Student: A proline sits inside a helix at this site. The target is a DUF721 domain-containing protein from Candidatus Koribacter versatilis: MPPPEAPAFRCYNRFFARLEPVMEHVRQTLQQILVDAVRRAPAEDVPLLAWPLACGTAVSEKTRALAFENGELVVQVPDAAWRVQLLALAKEYLRHLSEITGGRVERLRFVLPGEMETR

The starting minibinder has 79 residues: NLKKELEKEFYELIKEIHELIEKKKKGLESSTEFIKALLRLNSFVNQLESKAEEELSEEEIEKQIKTIESFKRIFARLA

Folding the sequences together gives this model.
């Protein structure tokens, strides 16, 4: 009997054997198309559009890029626990954002709902 | 139920992307709207991938594979 780890059970599932290679190709192709399209977007939109690509789908579904000024991308997060966790990953996000935006994104700031709505 | 909702969402995204492609052909350069539609498609693809990690019936698996194969045709037209 194989170890009770989830990856071992997935290797035995007929669905994963058929689907995983197709899903990986589709995901990689779509990501390349998205990166290319984002880089061709209007310059003022590029940093905001780059955020979903840099942080991944799970994070992007719970966050929203709000503004970009002076090298700083402002991202709204749902609560303080999310802010703490994303701050711990900020270096990795900045590396990815810099790659997509040609070095234009230099800093990240995570805000809670209402912190940017003083306008 | 869930299968019908995912299939409906897929067809609506495909229709929206085709409309944006037609706008782009006419010189309406709405790159931001096109990218936002692609981001929604990317989210939908990842949703299917997440469902693939769950226990699914053979019918559900076959439907998801056909949906994903349809995305390949979309990508070919975008290139």
């Amino acid at each position: 009997m194989p170890p009770p780890e989830a990856p071992a059970f997935r290797c035995y599932n007929r669905f994963f054997a058929r689907l995983e290679p197709v899903m990986e190709h589709v995901r990689q192709t779509l990501q390349q198309i998205l990166v290319d399209a984002v880089r061709r977007a209007p310059a003022e939109d590029v940093p905001l559009l780059a955020w979903p690509l840099a942080c991944g789908t799970a994070v992007s579904e719970k966050t929203r890029a709000l503004a970009f000024e002076n090298g700083e991308l402002v991202v709204q997060v749902p609560d303080a626990a999310w802010r703490v966790q994303l701050l711990a990953l900020a270096k990795e996000y900045l590396r990815h954002l810099s790659e997509i935006t040609g070095g234009r994104v230099e800093r990240l700031r995570f805000v809670l709902p209402g912190e940017m709505e003083t306008r | 139920n869930l299968k019908k909702e995912l299939e409906k969402e897929f067809y609506e995204l495909i229709k929206e992307i085709h409309e944006l492609i037609e706008k782009k052909k006419k010189g309406l350069e709405s790159s931001t709207e096109f990218i936002k539609a692609l981001l929604r498609l990317n989210s939908f693809v990842n949703q299917l991938e997440s469902k693939a990690e769950e226990e699914l019936s053979e019918e559900e698996i076959e439907k998801q594979i056909k949906t994903i194969e349809s995305f390949k045709r979309i990508f070919a037209r975008l290139a």

What covers that proline?

Tutor: Binder Leu39 lies against it, at target Pro52. The binder's second and third helices cover a largely hydrophobic surface that includes target Val26, Leu30, Ile33 and Leu34. Every structure and outcome here comes from prediction, not measurement. Each round mutates the reference, the best design so far.

Student: What does L38R/L39V/Q64N do?

Tutor: It is predicted to impair binding and is dropped. Both binder leucines covered target Leu34, while binder Gln64 only grazed the target. No reliable pose emerges; disrupted hydrophobic packing is plausible, but no single mutation can be blamed.

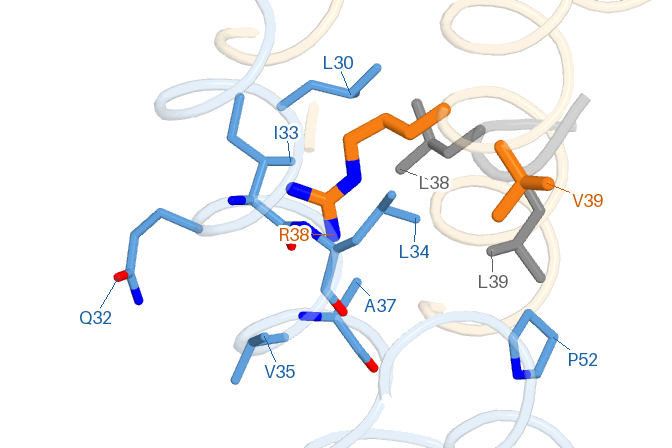
L38R/L39V is overlaid on the earlier pose near target Leu34 and Pro52, with old side chains gray, new ones orange and target residues blue. These views use one predicted model apiece and draw its polar contacts as dashes; a bond that most other predictions lack is treated as absent in the text.

Student: And F75L, in the third helix?

Tutor: Computed binding goes up, making this the reference. Leucine keeps phenylalanine's contacts with target Leu30 and Ile33 but leaves Val26. Binder Ile68 and Leu78 gain packing, so the smaller side chain may let the helix settle better.

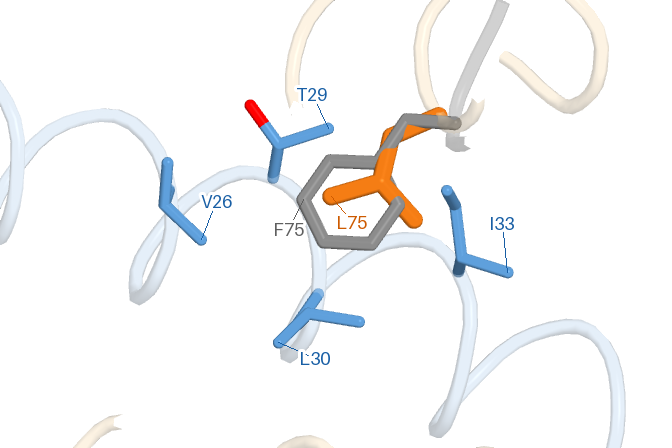
F75L is shown beside target Val26, Leu30 and Ile33.

Student: What about N42R, in the second helix?

Tutor: It is predicted to improve binding and is kept. Asparagine touched target Leu30. Arginine does too, while hydrogen bonding to target Thr57, Ser60 and the Pro52 backbone. Its length and multiple donors probably suit this polar rim.

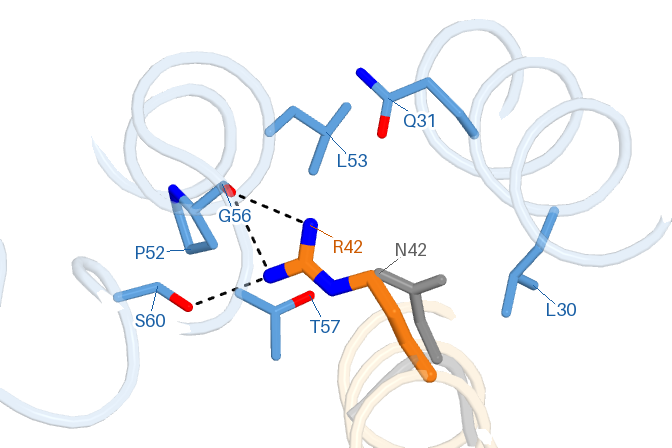
N42R appears with target Leu30, Pro52, Thr57 and Ser60.

Student: How does K3V/I61K fare?

Tutor: It scores about level with the reference, which stays. Binder position 3 makes no lasting contact. At 61, lysine retains target Phe15 but loses Tyr12, apparently at little cost.

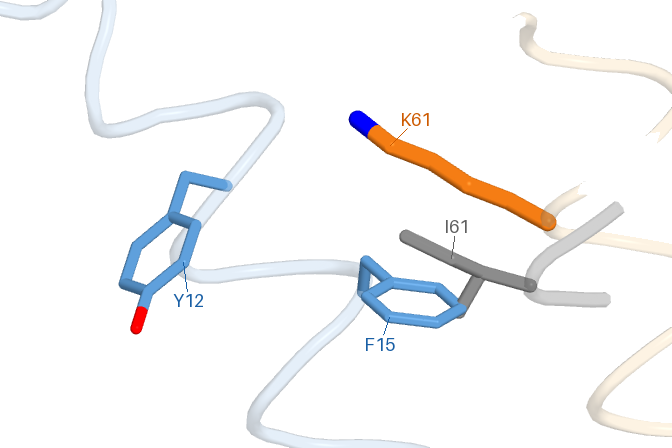
I61K is shown near target Tyr12 and Phe15.

Student: And the loop mutations S30G/A79M?

Tutor: The pair is computed to be favorable and carries forward. Neither old residue held a contact. Methionine now lies against target Thr29, Gln32 and Ile33, glycine skims the region around target Arg40, and binder Glu29 gains a salt bridge to that arginine. Either mutation could be responsible.

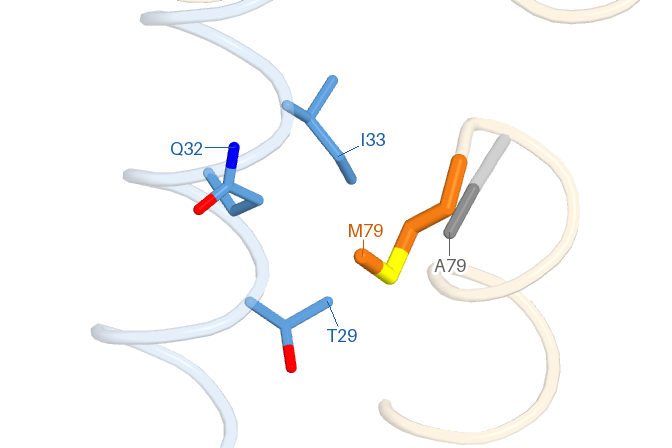
A79M appears beside target Thr29, Gln32 and Ile33.

Student: What if L75F restores the phenylalanine?

Tutor: Computed binding goes down, so leucine stays. The ring trades target Ile33 for Val26, Thr29 and Leu30, and binder Glu69 loses target Val22. Touching more residues need not mean fitting better.

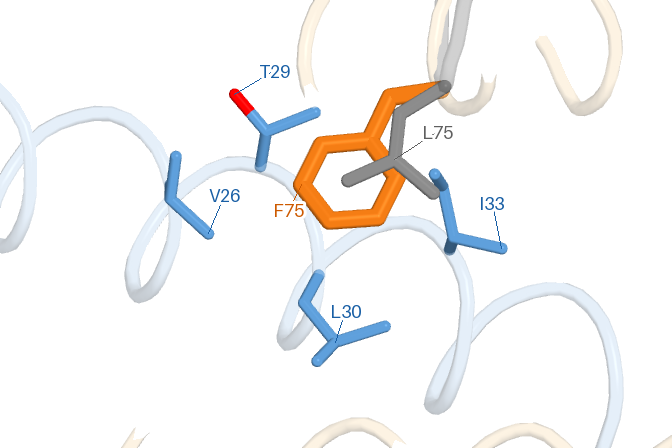
L75F is drawn with target Val26, Thr29, Leu30 and Ile33.

Student: What comes of L56F?

Tutor: Computed binding is essentially unchanged, and the reference stands. Either residue in this binder loop merely brushes target Phe15, so the ring probably buries little.

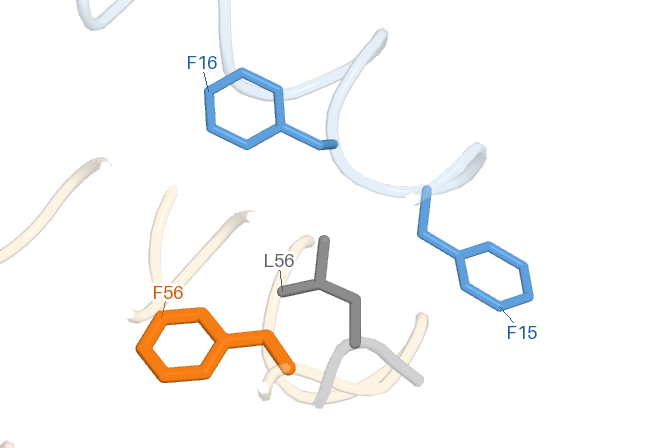
L56F is shown near target Phe15 and Phe16.

Student: And L39A/E49D/L78Q?

Tutor: It scores far below the reference and is discarded. Previously, binder Leu39 covered target Leu34 and Pro52, binder Glu49 paired with target Arg27, and binder Leu78 met target Ile33. Shorter or more polar replacements could weaken all three sites, though there is no trustworthy pose to check.

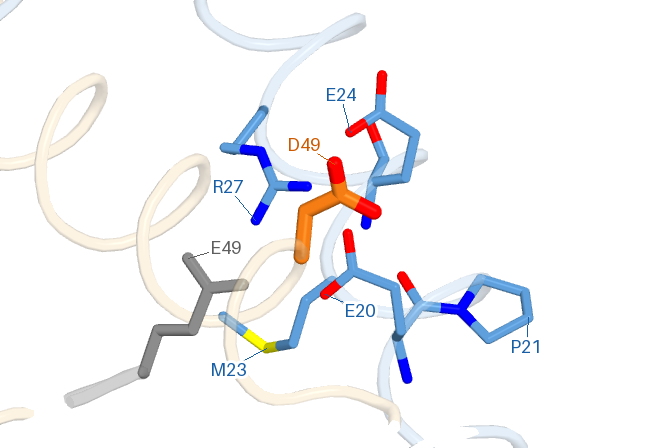
E49D is overlaid on the earlier pose near target Glu20, Met23 and Arg27.

Student: What happens with E53Q/I68L/K72R?

Tutor: It is expected to hurt greatly and is not kept. The binder shifts, and all three positions lose their target partners: Phe16 for 53, Val22 and Met23 for 68, His25 and Val26 for 72. The contacts don't reveal why such conservative mutations move it.

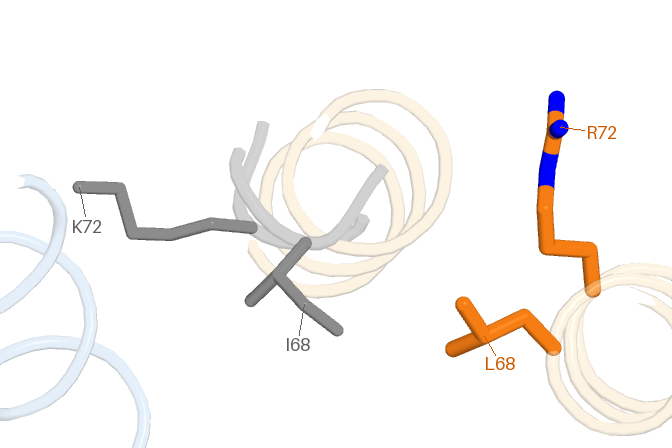
I68L/K72R is shown with the old binder laid onto the new pose and no target residue close enough to draw.

Student: How about L39Y/A52I/I61K?

Tutor: This scores above the reference and replaces it. Binder Tyr39 keeps target Leu34 and Pro52, adds Leu53, and hydrogen bonds to the target backbone at Leu49 and Leu53. Binder Ile52 gains target Phe15, which position 61 still touches. Tyrosine's ring and hydroxyl look well matched here, but its contribution isn't isolated.

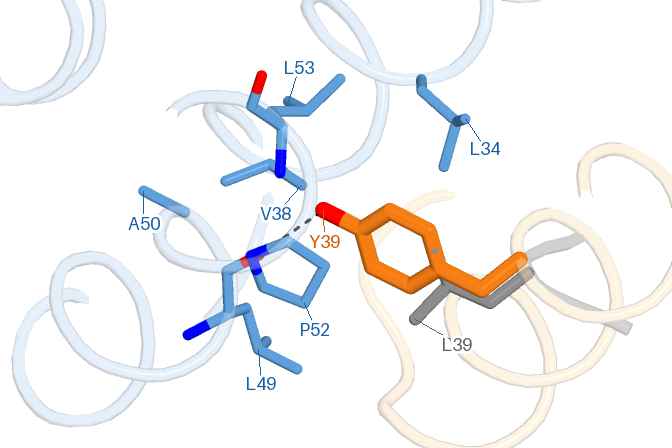
L39Y appears among target Leu34, Leu49, Pro52 and Leu53.

Student: And R42K/E49R/L75E?

Tutor: Computed binding drops sharply, so the reference holds. With no dependable pose, the reasons are inferences. Lysine has fewer donors for binder Arg42's hydrogen bonds, arginine at 49 would face target Arg27 with like charge, and glutamate would put charge against target Leu30 and Ile33.

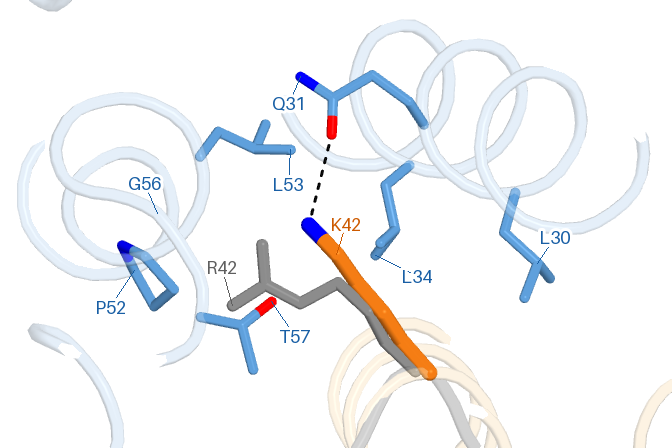
R42K is drawn with target Leu30, Pro52 and Thr57.

Student: What does L75F do in the present reference?

Tutor: It is computed to be strongly unfavorable, and leucine remains. The ring keeps target Leu30 but exchanges Thr29 and Ile33 for Val26. Phenylalanine reaches Val26 in every comparison, suggesting that its bulk seats the helix differently.

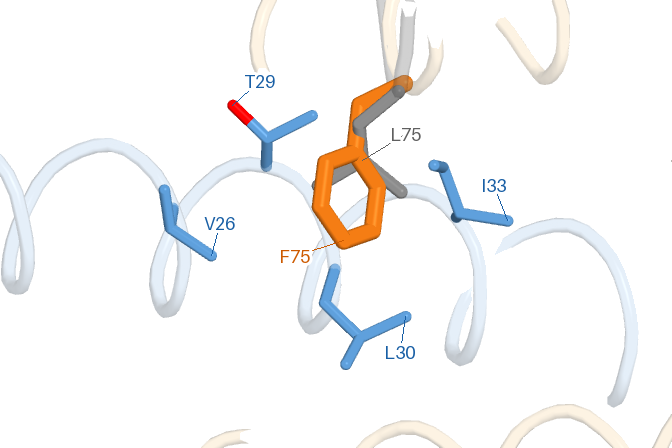
L75F appears beside target Val26, Thr29, Leu30 and Ile33.

Student: And Y39R alone?

Tutor: It is predicted to impair binding severely and is rejected. No convincing pose remains. Arginine can donate hydrogen bonds, but its charged, flexible chain probably cannot replace a ring against target Leu34, Pro52 and Leu53.

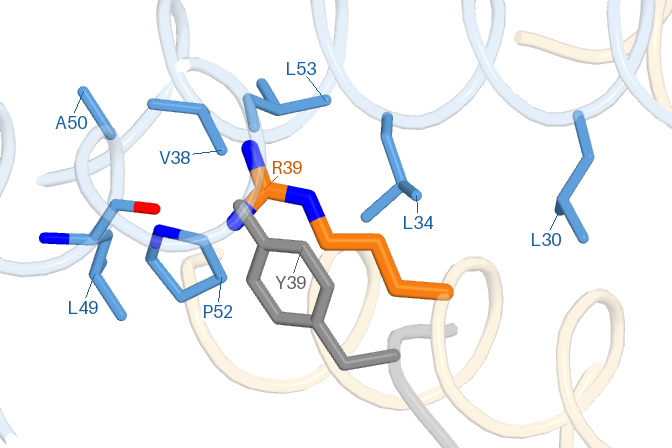
Y39R is overlaid on the earlier pose near target Leu34, Pro52 and Leu53.

Student: What about K72H, in the third helix?

Tutor: It is expected to help and joins the reference. Histidine preserves lysine's packing against target His25 and Val26, adds Thr29, and hydrogen bonds to Thr29 and the His25 backbone. That compact polar fit seems to outweigh losses elsewhere, including binder Arg42's bond to target Ser60.

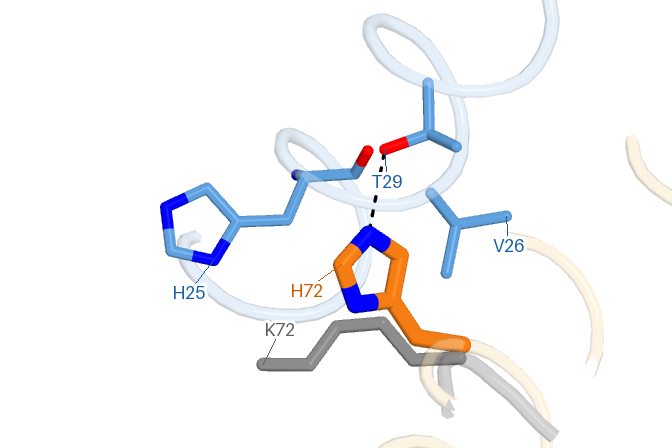
K72H is shown with target His25, Val26 and Thr29.

Student: How does G30A/Y39A/M79E do?

Tutor: It scores far below the reference and is set aside, with no credible pose. Alanine cannot supply binder Tyr39's ring or hydroxyl, glutamate brings charge where methionine met target Ile33, and the loop loses glycine's flexibility. Any of these could contribute.

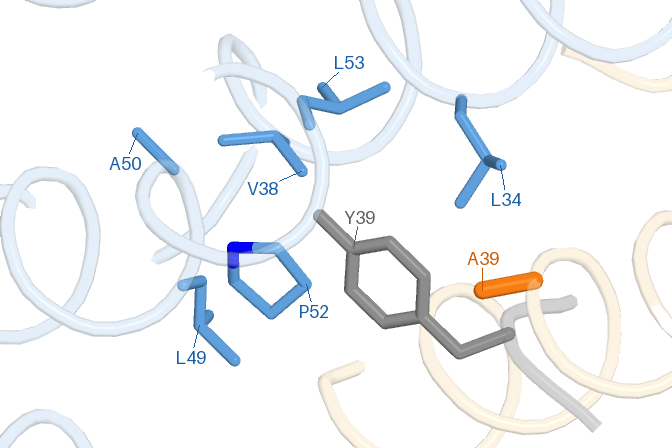
Y39A is overlaid on the earlier pose beside target Leu34, Leu49, Pro52 and Leu53.

Student: And G30S by itself?

Tutor: Computed binding goes down, so glycine stays. Serine rests against target Arg40, which glycine only skimmed, but binder Phe34 loses target Ala37. This isolates a benefit of glycine, perhaps through the loop shapes it allows.

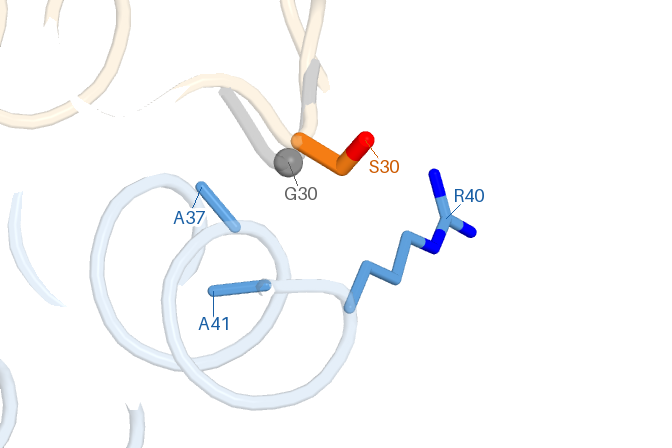
G30S appears near target Ala37, Arg40 and Ala41.

Student: What does A76F change?

Tutor: It is computed to be roughly neutral and is not adopted. Like alanine, phenylalanine at this third-helix position hardly reaches target Thr29, so its bulk apparently goes unused.

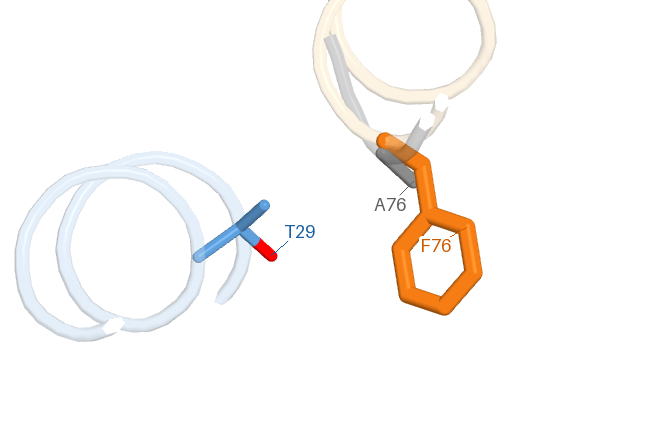
A76F is drawn beside target Thr29.

Student: Which design is best overall?

Tutor: The one carrying S30G/L39Y/N42R/A52I/I61K/K72H/F75L/A79M, which scores far above the start and has a confidently predicted interface: NLKKELEKEFYELIKEIHELIEKKKKGLEGSTEFIKALYRLRSFVNQLESKIEEELSEEEKEKQIKTIESFHRILARLM

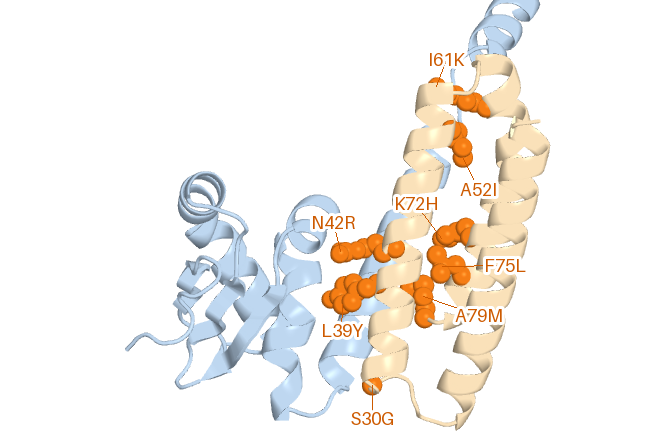
The final complex shows the target in pale blue and the binder in pale orange, with side chains that differ from the start as orange spheres.

Student: So what does this target want from a binder?

Tutor: The predictions favor hydrophobic packing edged with hydrogen bonds. On the binder's second helix, Ile35 and Leu38 supply nonpolar cover, Tyr39 sets a ring against target Pro52 while bonding to nearby backbone, and Arg42 extends its donors to target Thr57 and the Pro52 backbone.

Along the third helix and tail, they favor compact, polar His72 beside target Thr29, with aliphatic Leu75, Leu78 and Met79 around target Ile33. Binder Ile68 covers target Leu19, Val22 and Met23. Glycine suits loop position 30, and binder Glu29 and Glu49 pair with target Arg40 and Arg27. Single mutations support the choices at 30, 39, 42, 72 and 75; the rest rely on contacts or grouped mutations.

The predictions argue against phenylalanine at 75, arginine at 39 and serine at 30 and, less certainly, against shrinking or charging the hydrophobic contacts. Added rings at peripheral positions 56 and 76 bring no computed gain.